# A nanobody against cytochrome c

The starting design is a nanobody that settles into no reliable position on its target, cytochrome c from Rhodocyclales. All structures and binding outcomes here are computed, not measured.

Target: MRKIAIVIGMLAFASLAQGADAGSPQTNYMLHCSGCHGVDGSGSPGAGIPTMVNTLGHFLRVSGGRDFLVQVPGTSQSALPNGAVAELLNWILGKFSPTEIPPGSSPYSEQEVARLRNQPLDDVPAFRAEIVGRLKGIGIVIE

Starting design: QVQLQESGGGLVQPGGSLRLSCAASGTDVSLNPMGWYRQAPGKERELVASIFSDGDTKYAESVEGRFTISRDNVKNTLYLQMNSLKPEDTAMYYCRDIRKKSWGQGTQVTVSS

The predicted pose of the binder on its target:
């Protein structure tokens, strides 16, 4: 009886160590993103933080848009490992902008995130303006 | 540190052609969105042409059909072929890694009758 309880206790300690580092995409969004983008993804447009709601998936339609979502400082400079960033971006797109995702779009992968995070984005407004301009060229107007 | 060296400008008559070059270091022209900008006296800098890593290009309406942006990934060099030049194309021309705030010194293009 007591020997079995000790073994269960040791297994429970091992089990407790396994879940803390990965974090769910929802938990990682709340910890790393929601402070600026809000729990509902609405952003703070008056403070220069655009909404993601019904908008973000459009970025996947034009050259540079997919790269931009990884390279923005909030994403690229987070403490999250690359696999967690990929899962987080896929979750954000499905959560806040599912109807705007182009048919046949691939989910982000760890390898793609790793490659893109090595290319720092110093002039976020200038790069975003290129993407917004390309979207306007295909009839999609966003702010 | 991105460094950009523009060259190939000069004086040309209307209808003439020039090819601008931009030797880049500290950025890879095959991996980063690159662009040509121009600034005429008394005007703001404007985008002339851009090329993204996938080869997608965009041109200002005023130059579409006359100018061609290209790159040589081996030489890490960006080009702007300018044909059918007009006096309105007179400006200082700059290349840029669009992700970065740095600018080169520019190269002057003057189109005069």
């Amino acid at each position: 009886m007591r020997k079995i309880a000790i073994v269960i206790g040791m297994l429970a300690f091992a089990s407790l160590a396994q879940g803390a580092d990965a974090g769910s995409p929802q938990t990682n969004y709340m910890l790393h993103c929601s402070g600026c983008h809000g729990v509902d993804g609405s952003g703070s447009p008056g403070a220069g933080i655009p909404t993601m709601v019904n908008t973000l998936g459009h970025f996947l339609r034009v050259s540079g848009g997919r790269d931009f979502l990884v390279q923005v400082p909030g994403t690229s400079q987070s403490a999250l490992p690359n696999g967690a960033v990929a899962e987080l971006l896929n979750w954000i797109l499905g959560k806040f902008s599912p109807t705007e995702i182009p048919p046949g779009s691939s989910p982000y992968s760890e390898q793609e995130v790793a490659r893109l995070r090595n290319q720092p984005l110093d002039d976020v407004p200038a790069f975003r303006a290129e993407i917004v301009g390309r979207l306007k060229g295909i009839g999609i107007v966003i702010e | 540190q991105v460094q950009l060296q523009e060259s190939g400008g000069g004086l040309v008559q209307p209808g003439g052609s020039l090819r601008l070059s931009c030797a880049a270091s500290g950025t890879d022209v095959s991996l980063n969105p690159m662009g040509w900008y121009r600034q005429a006296p008394g005007k703001e800098r404007e985008l002339v042409a851009s090329i993204f890593s996938d080869g997608d290009t965009k041109y200002a309406e005023s130059v579409e059909g006359r100018f061609t942006i290209s790159r040589d990934n081996v030489k890490n060099t960006l080009y702007l072929q300018m044909n059918s030049l007009k006096p309105e194309d007179t400006a200082m021309y700059y290349c840029r890694d669009i992700r970065k705030k740095s600018w080169g010194q520019g190269t002057q293009v003057t189109v005069s009758s």

Numbering runs sequentially along each chain, not by an antibody scheme. Each step changes the nanobody and is compared with the running best, initially the starting design.

## The three binding loops

Problem 1. Phe52 in CDR2 and Arg96 in CDR3 have no dependable contacts. Does Phe52Leu + Arg96Asp compromise predicted binding?

Solution. Yes. The variant also lacks a reliable pose, so contacts cannot say why.

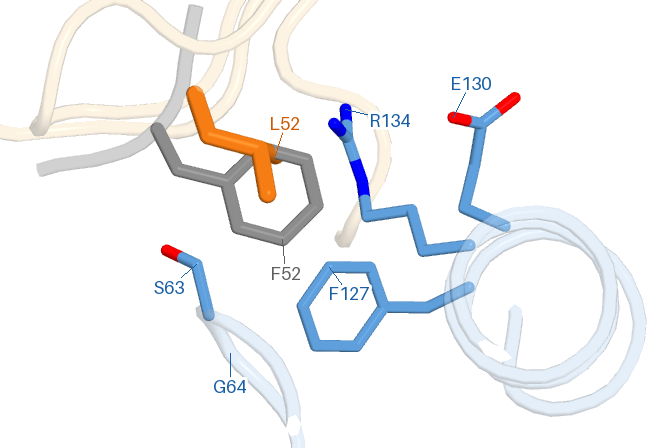
Phe52Leu (old side chain gray, new orange) with target residues in blue, including Phe127 and Glu130. Only one of the repeated predictions is pictured each time, with dashes for its possible hydrogen bonds; the text counts only contacts that most of the models share.

Problem 2. Does Leu31Ile + Phe52Tyr + Lys58Ser + Lys101Ser, spanning all three unplaced loops, undermine the running best?

Solution. Yes, in the prediction. Placement stays uncertain, and no single change can be blamed.

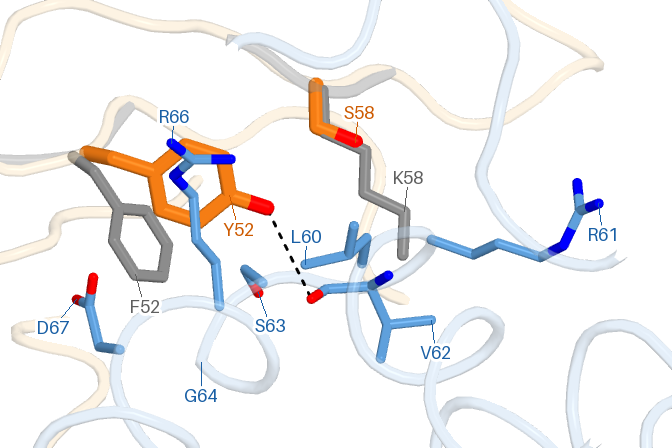
Phe52Tyr and Lys58Ser near target Ser63 and Asp67, with the old binder laid onto the new pose.

Problem 3. Asn32Thr + Pro33Val + Asp54Ser + Arg99Met alters residues without known partners in every loop. Is it predicted to be affinity-enhancing, affinity-reducing or neutral?

Solution. Affinity-reducing, with no trustworthy interface to explain it.

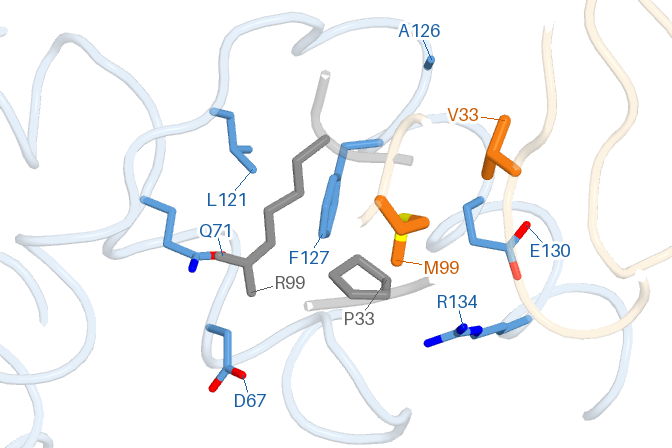
Arg99Met and Pro33Val with target Leu121 and Phe127.

Problem 4. Will the target be bound less tightly after Thr57Ile + Lys58Phe + Ile98Leu + Lys100Arg, at unplaced CDR2 and CDR3 positions?

Solution. Yes, the model expects so. The nanobody still finds no definite position.

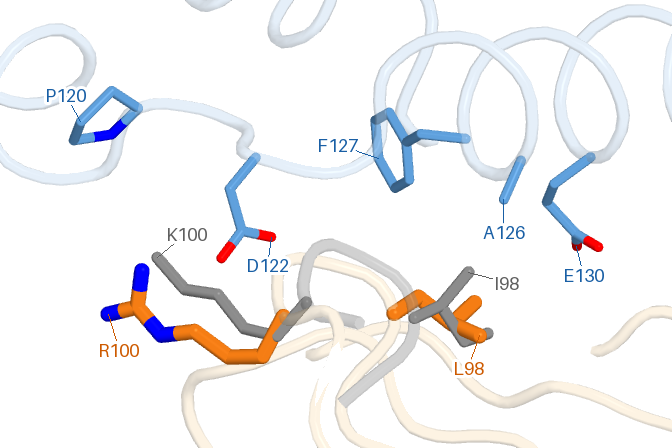
Ile98Leu and Lys100Arg with target Asp122 and Phe127.

Problem 5. Should I prioritize Pro33Leu + Arg96Leu, which puts leucines at unplaced CDR1 and CDR3 positions?

Solution. No, predicted binding falls. The pose remains unresolved, and the starting design stays the running best.

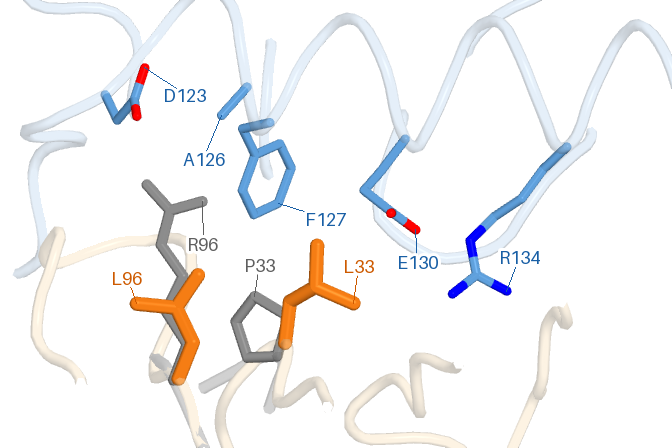
Pro33Leu and Arg96Leu with target Asp123 and Phe127.

## Around CDR3

Problem 6. Lys100 has no established partner. Tell me if Lys100Arg alone compromises predicted binding.

Solution. It doesn't; it strengthens it greatly and is carried forward. A well-defined pose appears, with Arg100 resting against the target's Pro120 and forming a salt bridge with its Asp122. Arginine's broad, flat charged group probably serves both contacts better than lysine's tip. In step 4, the accompanying changes apparently masked this benefit.

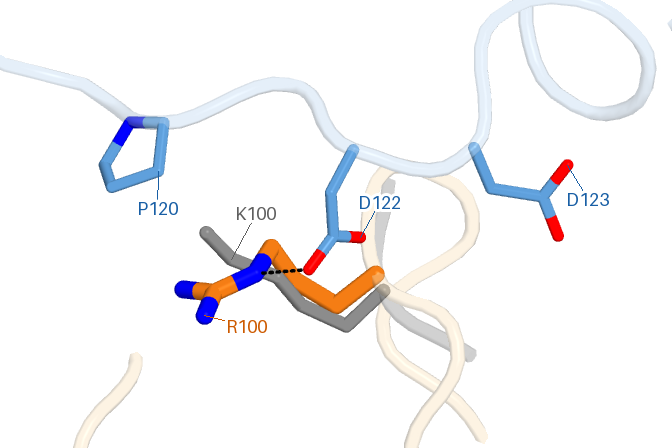
Lys100Arg with target Pro120, Asp122 and Asp123.

Problem 7. Arg96 pairs with the target's Asp123. Arg99 lies against target Leu121 and Phe127 and hydrogen-bonds to the backbone of Pro120, Asp122 and Asp123. Lys101 touches both aspartates, while Ile51 has no steady partner. Does Ile51Asn + Arg96Tyr + Arg99Tyr + Lys101Arg undermine the running best?

Solution. Yes, severely, in the prediction. The defined pose is lost, plausibly because two positive charges disappear beside an acidic loop.

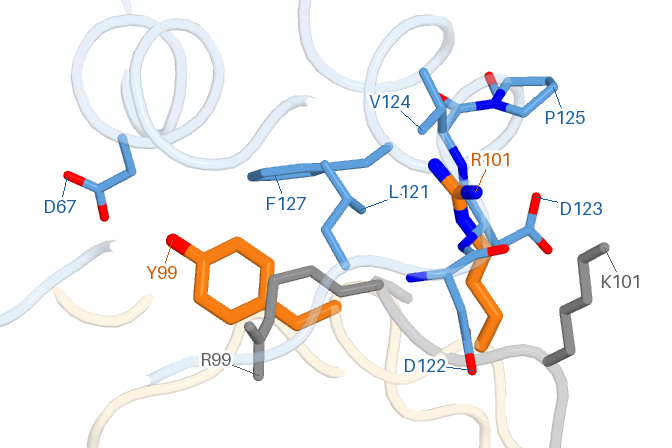
Arg99Tyr and Lys101Arg laid onto the earlier pose, near target Asp122 and Asp123.

Problem 8. Ser50 hydrogen-bonds to the target's Glu130 and Arg134, Asp56 forms a salt bridge with that arginine, and Arg96 and Arg99 hold the acidic loop. Classify the predicted effect of Ser50Ala + Asp56Phe + Arg96Trp + Arg99Asn.

Solution. Strongly affinity-reducing, with no reliable pose left. Removing polar partners from both loops is the likely cause.

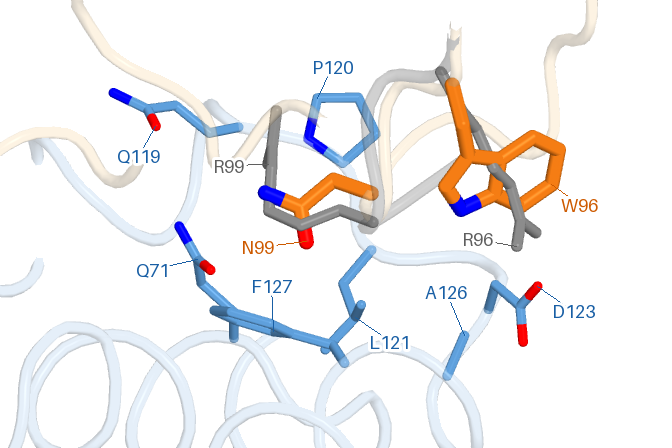
Arg99Asn and Arg96Trp laid onto the earlier pose, near target Leu121 and Asp123.

Problem 9. Arg96 pairs with the target's Asp123, and Ile98 sits against its Ala126, Phe127 and Glu130. Will binding be less tight after Arg96Lys + Ile98Val?

Solution. No, it is predicted to be much tighter, and both changes are kept. Each new residue retains the same partners, and framework Leu47 now touches the target's Glu130. Smaller side chains may allow closer seating, but the contacts hardly explain so large a gain.

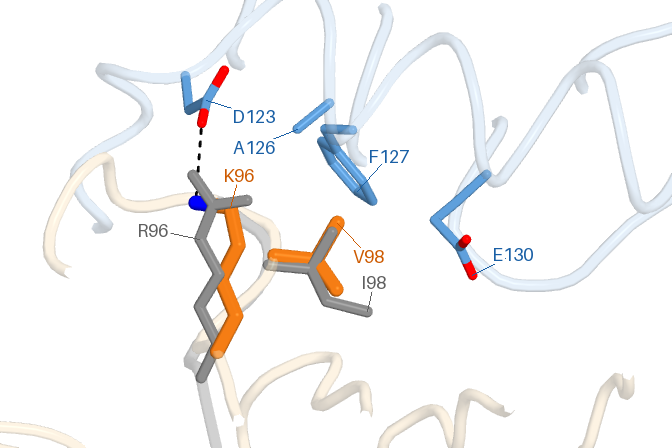
Ile98Val and Arg96Lys with target Asp123, Ala126, Phe127 and Glu130.

## CDR2 and the target's helices

Problem 10. Phe52 touches the target's Ser63, Gly64, Phe127, Glu130 and Arg134; Lys58 touches its Gly133 and Arg134. Ser53 has no steady partner, and Val98 lies against the helix carrying Phe127. Should I prioritize Phe52Tyr + Ser53Thr + Lys58Asn + Val98Ile?

Solution. Yes, predicted binding rises, making this the running best. Tyr52 leaves target Glu130 and Arg134 but hydrogen-bonds to Asp67. Asn58 touches only Arg134, Thr53 stays free, and Ile98 keeps valine's partners. Asp56 gains a bond to target Ser63, while Ser50 loses its bond to Arg134. The added bonds and removal of a positive charge beside Arg134 may help, though no change is isolated.

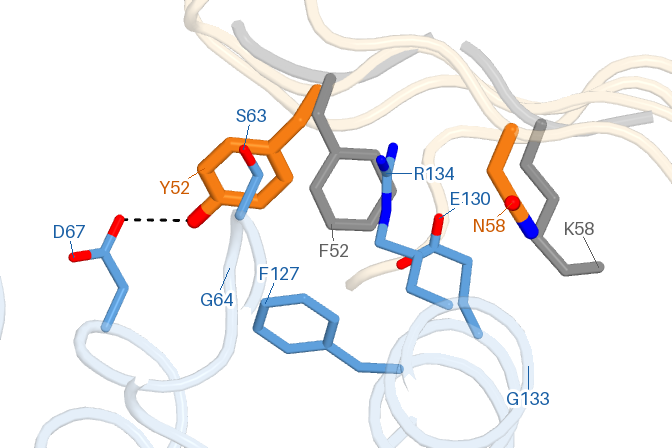
Phe52Tyr and Lys58Asn with target Asp67, Phe127 and Arg134.

Problem 11. Asp56 hydrogen-bonds to the target's Ser63 and forms a salt bridge with its Arg134. Does Asp56Asn compromise predicted binding?

Solution. No, it is about the same, and Asp56 stays. Asn56 loses the Ser63 bond and the salt bridge but hydrogen-bonds to Arg134, suggesting that charge is dispensable here.

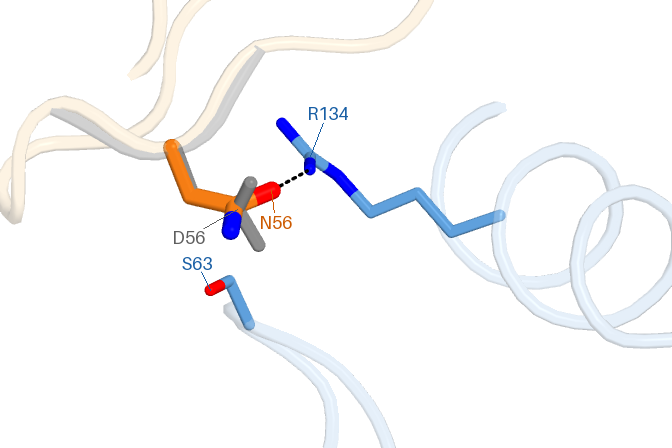
Asp56Asn with target Ser63 and Arg134.

Problem 12. Ser50 bonds to the target's Glu130, Thr57 grazes its Arg134, Asn58 rests against that arginine, and Ile98 covers its Ala126 and Phe127. Does Ser50Ala + Thr57Lys + Asn58Gln + Ile98Arg undermine the running best?

Solution. Yes, predicted binding drops sharply and the pose becomes unreliable. Losing serine's hydroxyl and putting a long, charged residue on a nonpolar patch could both contribute.

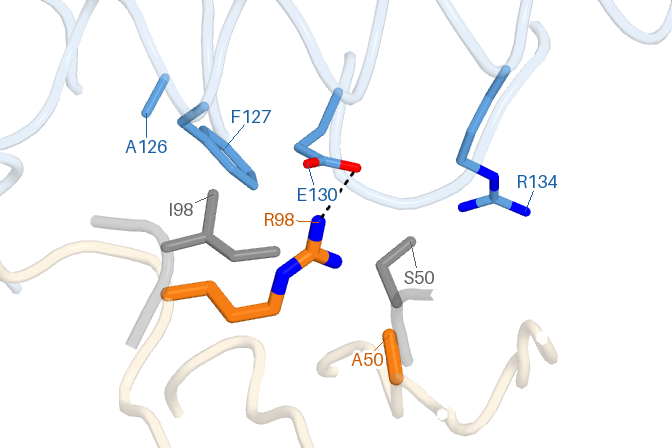
Ile98Arg and Ser50Ala with target Ala126, Phe127 and Glu130.

Problem 13. Asn58 contacts the target's Arg134, and Ile98 its Ala126, Phe127 and Glu130. Is Asn58Gly + Ile98Thr predicted to enhance affinity, reduce it or be neutral?

Solution. It reduces it greatly. Gly58 scarcely reaches Arg134. Thr98 trades nonpolar packing for hydrogen bonds to Glu130 and the Phe127 backbone, while Ser50 loses its Glu130 bond. The new bonds probably cannot repay these losses.

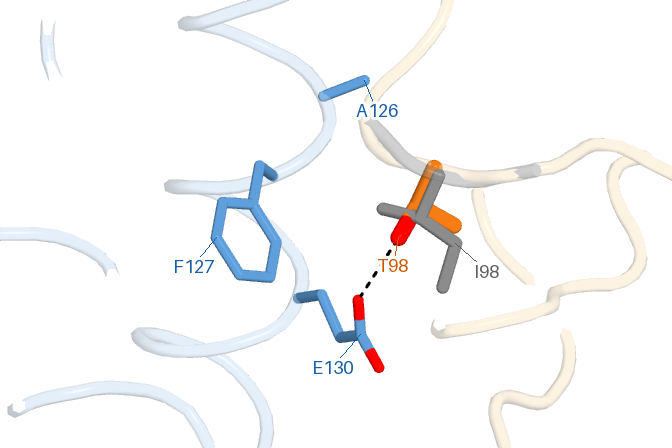
Ile98Thr with target Ala126, Phe127 and Glu130.

Problem 14. Asn58 touches only the target's Arg134. Will binding be less tight after Asn58Gln?

Solution. No, about equally tight in the model, so Asn58 remains. The longer Gln58 reaches target Gly133 and hydrogen-bonds to Glu130 and the Arg134 backbone. These bonds may merely replace bonds to water.

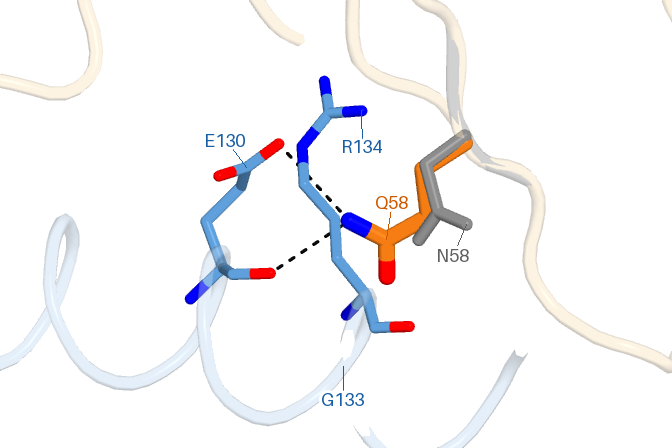
Asn58Gln with target Glu130, Gly133 and Arg134.

Problem 15. Tyr52 lies against the target's Ser63, Gly64 and Phe127 and bonds to its Asp67. Should I prioritize Tyr52His?

Solution. There is no particular reason; predicted binding is essentially unchanged, and Tyr52 stays. His52 keeps every partner except Phe127, which the nanobody's Pro33 now touches. Either polar ring seems adequate.

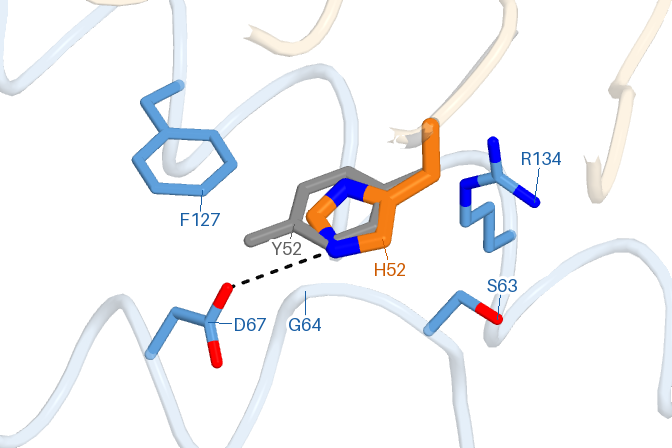
Tyr52His with target Ser63, Asp67 and Phe127.

Problem 16. Ser50 touches and hydrogen-bonds to the target's Glu130. Tell me if Ser50Ala alone compromises predicted binding.

Solution. Yes, severely. Ala50 only brushes Glu130, and Tyr52 bonds to that glutamate instead, abandoning target Gly64, Asp67 and Phe127. Serine's hydroxyl appears to satisfy Glu130 and leave tyrosine free for its own partners. Its loss may also explain part of steps 8 and 12.

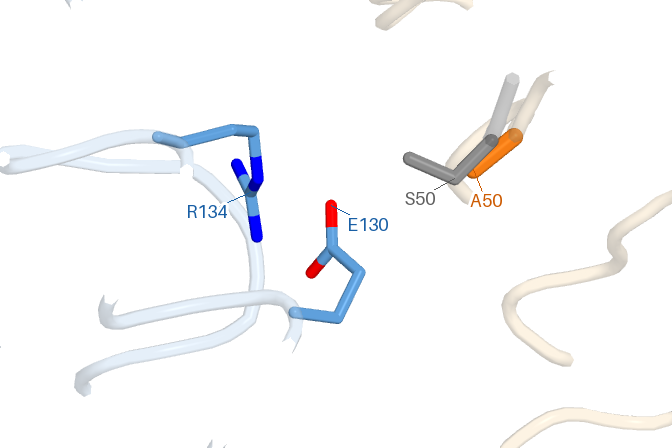
Ser50Ala with target Glu130 and Arg134.

## What this target wants

The overall best comes from step 10. It carries Phe52Tyr + Ser53Thr + Lys58Asn + Arg96Lys + Lys100Arg, has a confidently modelled interface, and is predicted to bind far better than the start.

Final design: QVQLQESGGGLVQPGGSLRLSCAASGTDVSLNPMGWYRQAPGKERELVASIYTDGDTNYAESVEGRFTISRDNVKNTLYLQMNSLKPEDTAMYYCKDIRRKSWGQGTQVTVSS

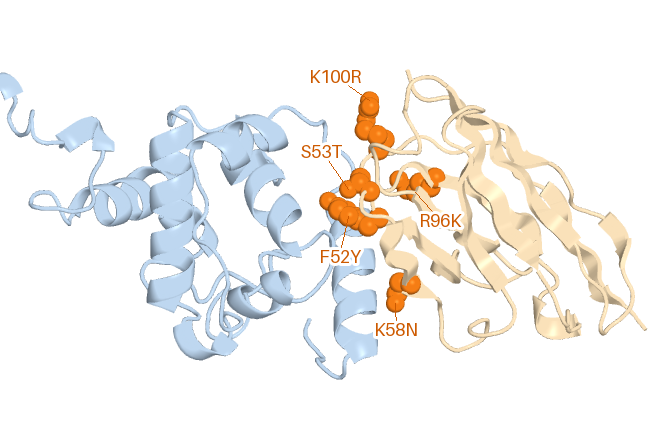
The final complex, target pale blue and nanobody pale orange, with side chains that differ from the start as orange spheres.

The predictions favor a positively charged CDR3 against the target's acidic loop: Arg100 for Pro120 and Asp122, Lys96 for Asp123, and Arg99 and Lys101 alongside. Position 98 suits a branched nonpolar residue, isoleucine or valine, against target Ala126 and Phe127.

In CDR2, they favor serine at 50 for target Glu130, tyrosine or histidine at 52 for Asp67, and polar residues beside Arg134: aspartate or asparagine at 56, asparagine or glutamine at 58.

Above all, they argue against removing Ser50's hydroxyl. They also disfavor stripping CDR3's positive charges or making position 98 polar, although those changes were only tried in combinations.